# Mutating a nanobody against a bacterial HTH HARE-type domain-containing protein

The target, a bacterial HTH HARE-type domain-containing protein: MMPKSPPALKVADEVWIATALLHRENPGRPDFTVTEIVERARKEGLFQPPRPSVYVHAVQHCVANRRPNPGRHRMLFETGQSRRRLFRPGDPYDPAREGGKITPAREDIPTAYGELLDWYHSEYAGRRPPVREADPLLSLRGSGTALWSDEPADEYVRRLREGWE

The starting nanobody, numbered sequentially along its chain: QVQLVESGGGLVQAGGSLRLSCAASRSGVRLLLVGWYRQAPGKQRELVADILLSGSTYYADSVKGRFTIARDNAKNTAYLQMNSLKPEDTAVYYCNAFVEDRDIEELWGQGTQVTVSS

Backbone model:
């Protein structure tokens, strides 16, 4: 009997897959609650028995714009109280999460979910603007100085307008 | 500060039943995922059962068909009905919950002893 290096799905990657599935299944929704993410992970059955650490990762360890405690991934973005979406390159993040993981490595997830990475890079990650969503920068403008610095916000808005004309 | 308050443990003969309860210590919070873990002396803590806010449940194989987890969201309380108890169910049982106030926080109860005599 020899133990093999099992391709155990990491908790962060389980959370990412669940959130990506929610985005694809609900293209008109900009974000989801932590509870929705956890329930979607449970429904998908990616890891058995269920892991309560999926909750902790969706609350904290994966969330780019929260101070690490102690997980330092940048896979999710907090949009409001208990609300999350997938992180986009260019989103603000806590400086202590510099270099943190943004997406699963393709070899770290089941082959059937590799197409979610393709969707992420081609559809989600800002290679094209979101279709006529509510202005998320305006709703975040009053929350904090790091999220509302004139240069990043102004530059983002200019690119968005230029891309639409 | 919110705490989880557990009750319902005790000593019972094999084949008997107990009902554990886990409640948030104050109103104004919401229990999200609630689960029971157990730890016997010298063993690792193990998940016994949990229940999502939606009502969806999980049970460890060792307790399926004997234990039932339920929740009463109006009372902010979850219950573990333990039937057909066996000596190997003897352990300290801990409630674990994610609780939503303004943010989501993970809490653990103090533990309650369940002892099943043969």
């Amino acid at each position: 009997m020899m133990p093999k290096s099992p391709p155990a799905l990491k908790v962060a990657d389980e959370v990412w897959i669940a959130t990506a599935l929610l985005h694809r299944e609900n293209p008109g929704r900009p974000d989801f609650t932590v509870t929705e993410i956890v329930e979607r992970a449970r429904k998908e059955g990616l890891f058995q028995p269920p892991r309560p650490s999926v909750y902790v990762h969706a609350v904290q360890h994966c969330v780019a714009n929260r101070r690490p405690n102690p997980g330092r991934h940048r896979m999710l973005f907090e949009t409001g109280q208990s609300r999350r979406r997938l992180f986009r390159p260019g989103d603000p993040y806590d400086p202590a999460r510099e270099g943190g993981k943004i997406t699963p490595a393709r070899e770290d997830i089941p082959t059937a979910y590799g197409e979610l990475l393709d969707w992420y890079h081609s559809e989600y990650a800002g290679r094209r603007p979101p279709v006529r969503e509510a202005d998320p920068l305006l709703s975040l403008r009053g929350s904090g100085t790091a999220l509302w610095s004139d240069e990043p916000a102004d530059e983002y808005v200019r690119r968005l307008r230029e891309g639409w004309e | 500060q919110v705490q989880l308050v557990e009750s319902g443990g005790g000593l019972v003969q094999a084949g008997g039943s107990l009902r554990l309860s886990c409640a948030a210590s104050r109103s104004g919070v919401r229990l999200l995922l609630v689960g029971w873990y157990r730890q016997a002396p010298g063993k690792q803590r193990e998940l016994v059962a949990d229940i999502l806010l939606s009502g969806s449940t999980y049970y460890a194989d060792s307790v399926k068909g004997r234990f039932t987890i339920a929740r009463d969201n109006a009372k902010n309380t979850a219950y573990l009905q333990m039937n057909s108890l066996k000596p190997e169910d003897t352990a300290v049982y801990y409630c674990n919950a994610f609780v939503e106030d303004r943010d989501i926080e993970e809490l653990w109860g103090q533990g309650t002893q369940v002892t099943v005599s043969s």

All structures and binding outcomes here are computed predictions, and none has been measured.

## Alanine in place of Ile104

With alanine in place of the binder's Ile104, is predicted binding up, down or flat? Far down, so the starting design remains the reference, the best so far. In CDR3, isoleucine rests against the target's Val34, Tyr55 and Val59, while alanine reaches only Val59. The pose shifts and hydrogen bonds elsewhere break, suggesting that this hydrophobic patch anchors the loop.

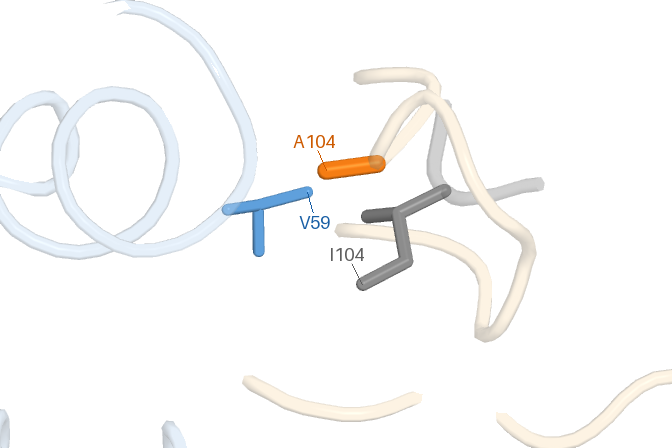
Alanine (orange) in place of Ile104 (gray) near target Val59 (blue), with the old binder laid onto the new pose. Only one of the repeated predictions is pictured each time, with dashes for its possible hydrogen bonds; only those that persist from model to model count as bonds in the text.

## Threonines in place of Ser56 and Arg102

Do threonines in place of Ser56 and Arg102 weaken the binder? No, it is predicted to be stronger, and this candidate becomes the reference. The pose shifts, and Thr56 in CDR2 grazes the target's Glu39 and Arg42, where serine had no lasting contact. In CDR3, Thr102 keeps the backbone hydrogen bond to target Gln81. Neither mutation can be credited alone.

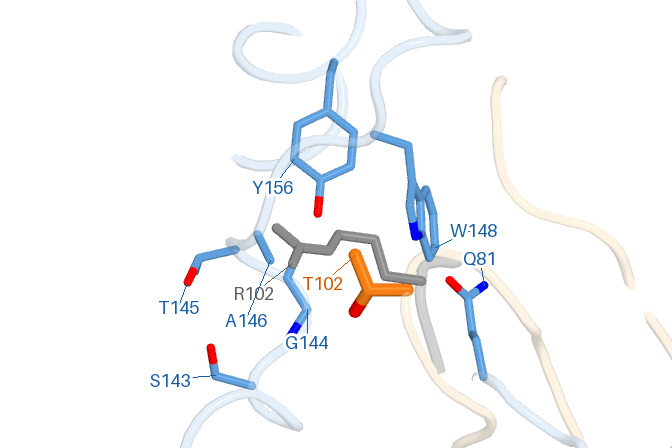
Threonine in place of Arg102, overlaid on the new pose, with target residues including Gln81, Trp148 and Tyr156.

## Leucine in place of Arg26, glutamate in place of Asp50

What follows from leucine in place of Arg26 and glutamate in place of Asp50? Essentially unaltered predicted binding, so neither is kept. Position 26 in CDR1 makes no stable contact either way. In CDR2, glutamate preserves the salt bridge to target Arg42 and also meets target Pro50, with no evident net benefit.

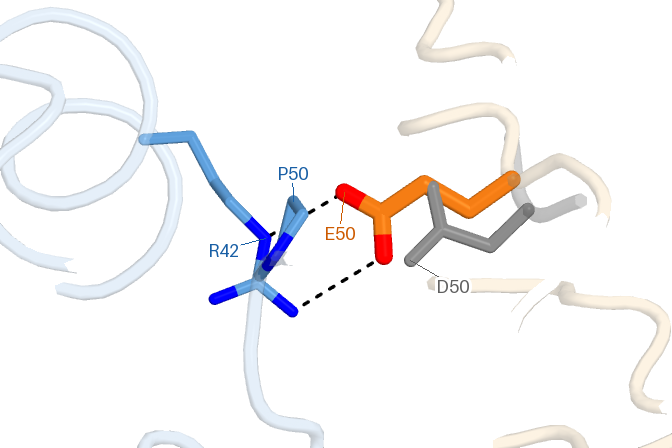
Glutamate in place of Asp50, with target Arg42 and Pro50.

## Histidine in place of Tyr58, glutamate in place of Phe98

Do histidine in place of Tyr58 and glutamate in place of Phe98 damage binding? They do; modelled binding suffers badly. In the reference, Tyr58 in CDR2 lies against target Pro49 and Pro50, and Phe98 in CDR3 covers target Pro52, Tyr55 and Val56. The candidate has no reliable pose. A charge on that nonpolar surface is a plausible cause, though histidine may contribute.

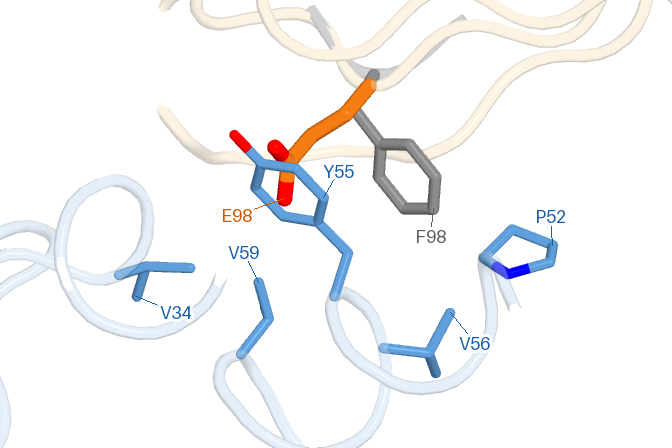
Glutamate in place of Phe98, laid onto the earlier pose, near target Pro52, Tyr55 and Val56.

## Lysine in place of Leu52

If built, would a candidate with lysine in place of Leu52 beat the reference? Probably not; it is predicted to fall far short. This CDR2 leucine leans on the target's Glu39 and Arg42. Lysine might seem a partner for the glutamate, but no trustworthy pose emerges. Perhaps nonpolar contact matters more here, or the arginine repels the new charge.

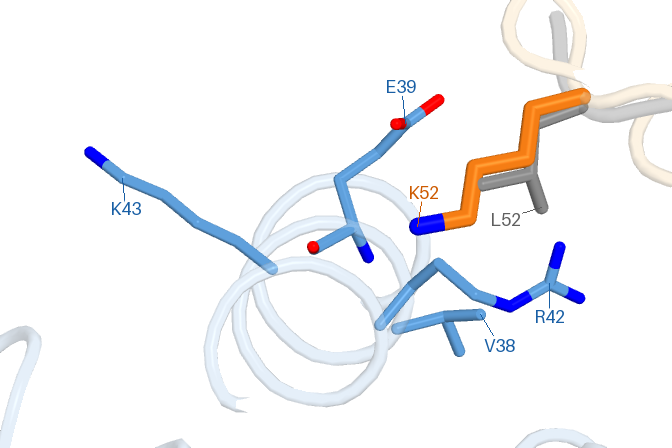
Lysine in place of Leu52, laid onto the earlier pose, with target Val38, Glu39, Arg42 and Lys43.

## Phenylalanine in place of Leu52

Does phenylalanine in place of Leu52 send predicted binding up, down or nowhere? Up, and it joins both threonines in the reference. The ring keeps leucine's contacts and adds target Val38. Broader coverage of this helix appears to outweigh a backbone hydrogen bond lost between binder Ser54 and target Glu39 as the pose shifts.

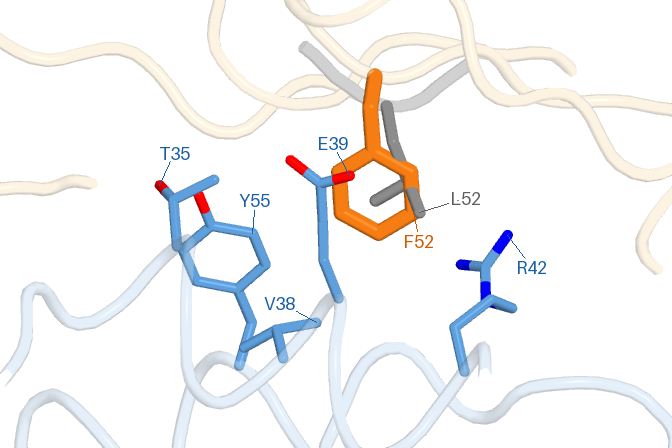
Phenylalanine in place of Leu52, with target Thr35, Val38, Glu39, Arg42 and Tyr55.

## Aspartate in place of Phe98

Does aspartate in place of Phe98 make a weaker binder? Yes, far weaker in the prediction, and the complex cannot be modelled with confidence. Here the change at position 98 stands alone. A short, charged side chain probably cannot replace the ring against target Pro52, Tyr55 and Val56, where it would shed water with little compensation.

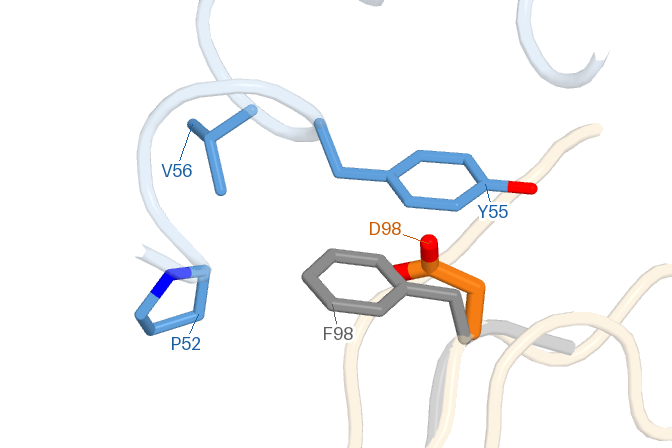
Aspartate in place of Phe98, laid onto the earlier pose, with target Pro52, Tyr55 and Val56.

## Histidines in place of Asn96 and Glu106

What is the consequence of histidines in place of Asn96 and Glu106? Computed binding is about the same, and the reference stands. Both CDR3 positions only brush the target. Position 96 stays by target Pro52, while 106 leaves it but remains by target Val56. Such marginal contacts may explain the tolerance.

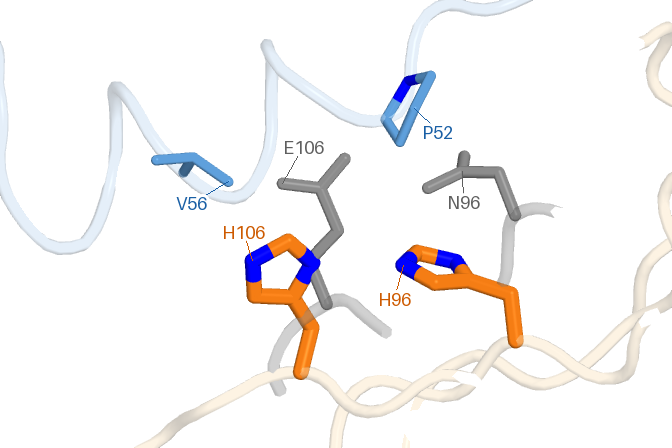
Histidines in place of Asn96 and Glu106, with target Pro52 and Val56.

## Glutamine in place of Asp103

Is glutamine in place of Asp103 harmful? It is; predicted binding drops sharply. This CDR3 aspartate forms a salt bridge with target Arg66, whereas neutral glutamine hydrogen-bonds to target Asn69. The pose shifts, and binder Phe52 leaves target Glu39 and Arg42. The charge pair seems to help position the whole nanobody.

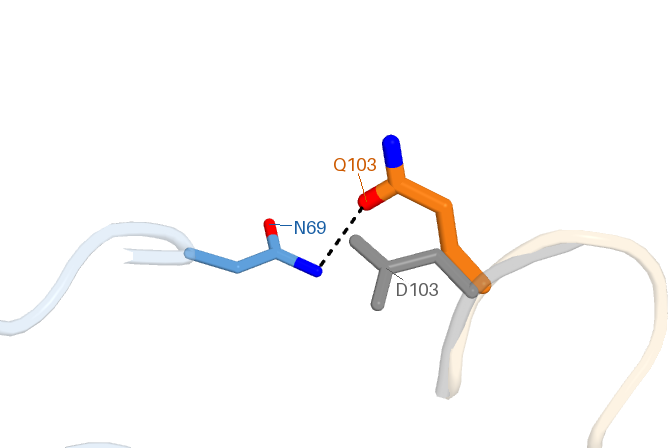
Glutamine in place of Asp103, overlaid on the new pose, with target Asn69.

## Arginine in place of Leu33, aspartate in place of Glu100

Would arginine in place of Leu33 with aspartate in place of Glu100 outdo the reference? Probably not; predicted binding is far poorer, with no dependable pose. Leu33 in CDR1 normally contacts target Tyr55, and Glu100 in CDR3 hydrogen-bonds to target Ser82. Arginine may disrupt the nonpolar contact, the shorter aspartate may miss its partner, or both.

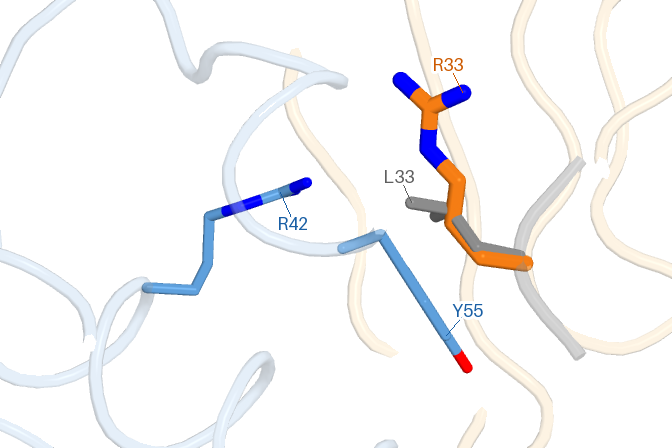
Arginine in place of Leu33, laid onto the earlier pose, with target Arg42 and Tyr55.

## Glutamate in place of Asp50, valine in place of Phe98

With glutamate in place of Asp50 and valine in place of Phe98, does modelled binding rise, fall or hold? It falls steeply. In a different pose, glutamate still pairs with target Arg42, while valine contacts target Tyr55 and Val56 but misses Pro52. Glutamate was tolerated earlier, so suspicion falls on the smaller valine, although it is not tested alone.

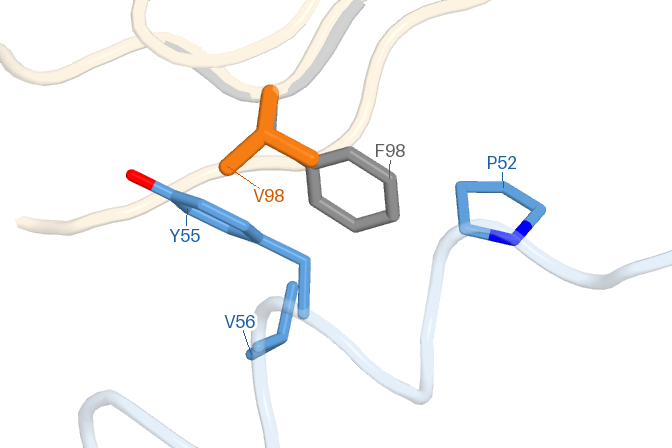
Valine in place of Phe98, overlaid on the new pose, with target Pro52, Tyr55 and Val56.

## Tyrosine in place of Asp103

Is the binder weaker with tyrosine in place of Asp103? Yes, it is expected to be much weaker. Tyrosine settles against target Asn69 in a different pose, and the salt bridge to target Arg66 is gone. Taken with the glutamine result, this points to a need for negative charge.

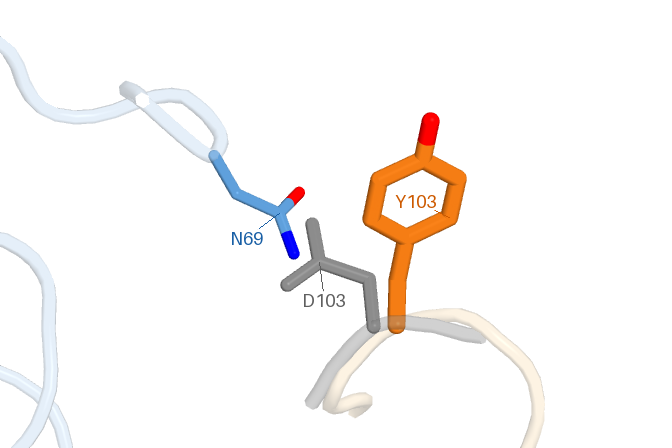
Tyrosine in place of Asp103, overlaid on the new pose, with target Asn69.

## Isoleucine in place of Leu53

What does isoleucine in place of Leu53 bring? Enhanced predicted binding, making this candidate the reference. Neither side chain at this CDR2 position steadily touches the target. Elsewhere, binder Ile104 gains contact with target Ser82, but the contacts do not clearly explain the improvement.

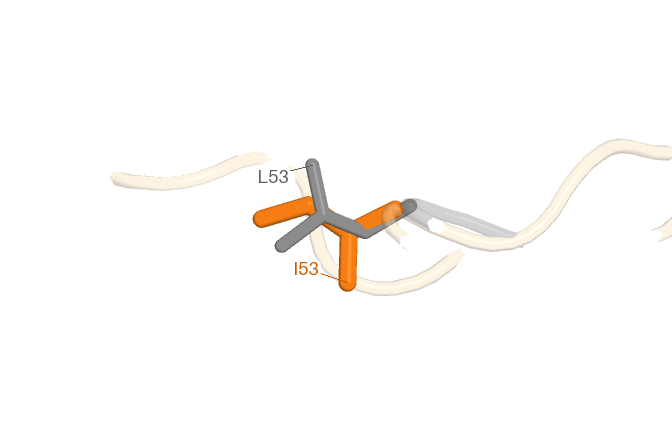
Isoleucine in place of Leu53, with no target residue close enough to draw.

## Phenylalanine in place of Tyr58, tyrosine in place of Phe98

Do phenylalanine in place of Tyr58 and tyrosine in place of Phe98 hurt? They do; computed binding declines. Phe58 retains contact with target Pro50. Tyr98 hydrogen-bonds to the backbone of target Pro52 and keeps target Tyr55 but loses Val56, while binder Leu32 slips off target Tyr55. The new bond may not repay the lost packing, though either mutation could be responsible.

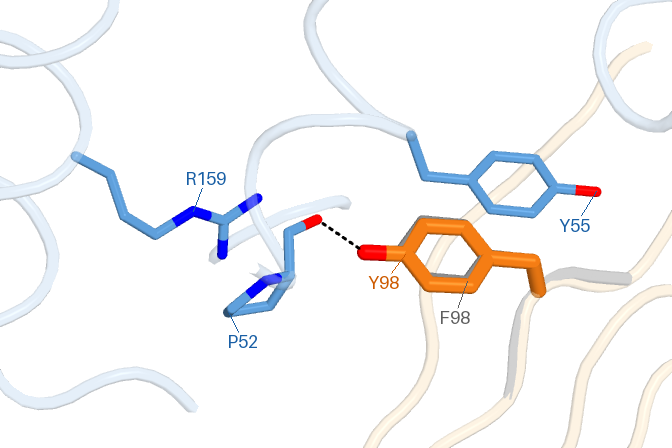
Tyrosine in place of Phe98, overlaid on the new pose, with target Pro52, Tyr55 and Arg159.

## Glycine in place of Phe52

Would a nanobody built with glycine in place of Phe52 surpass the reference? Probably not; it is predicted to trail far behind. In the reference, the ring spans target Thr35, Val38, Glu39 and Arg42, whereas glycine scarcely reaches Glu39 and Arg42, and the pose shifts. Lost nonpolar bulk is the likely cause, perhaps along with a more flexible loop.

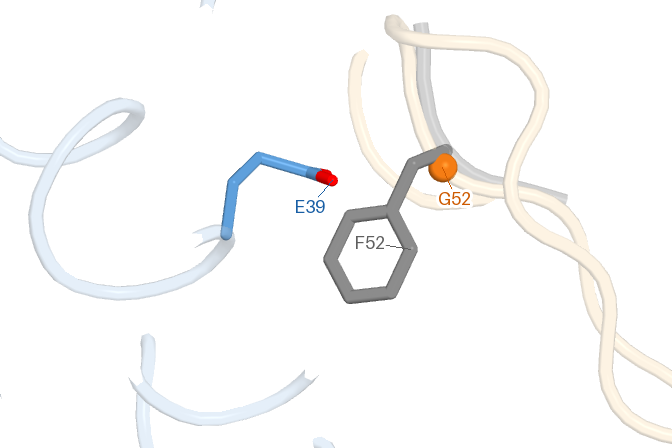
Glycine in place of Phe52, overlaid on the new pose, with target Glu39.

## What this target wants from a binder

The best design carries phenylalanine in place of Leu52, isoleucine in place of Leu53, and threonines in place of Ser56 and Arg102. Its interface is confidently modelled, and its predicted binding is far better than the starting nanobody's.

Its sequence: QVQLVESGGGLVQAGGSLRLSCAASRSGVRLLLVGWYRQAPGKQRELVADIFISGTTYYADSVKGRFTIARDNAKNTAYLQMNSLKPEDTAVYYCNAFVEDTDIEELWGQGTQVTVSS

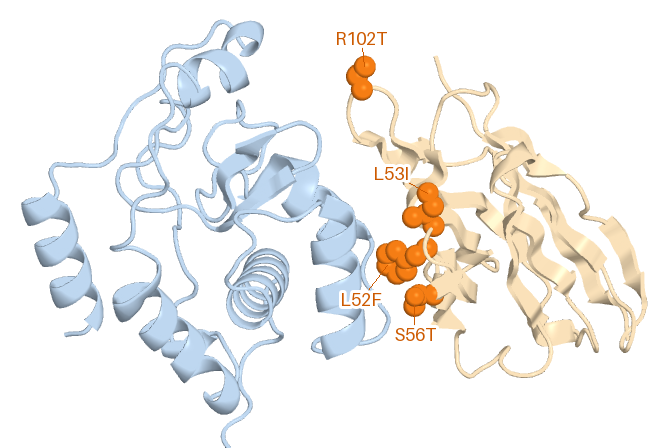
The final complex, with the target pale blue, the binder pale orange and the mutated side chains as orange spheres.

The predictions favor hydrophobic coverage around the target's Tyr55, supplied by the binder's Leu32, Leu33, Phe98 and Ile104. They also favor a large nonpolar side chain at binder position 52, with phenylalanine the best of those tried. Acidic residues suit binder positions 50 and 103, opposite target Arg42 and Arg66.

Around this core, binder Tyr37 meets target Pro52, and binder Leu47 and Tyr58 meet target Pro50. Hydrogen bonds link binder Ser54 and Thr56 to target Glu39, binder Glu100 to target Ser82, and the backbone of binder Thr102 to target Gln81.

The predictions argue against shrinking binder positions 52 or 104, putting lysine at 52 or an acid at 98, and removing the charge at 103. They favor keeping Phe98, since every candidate that replaces it fares worse.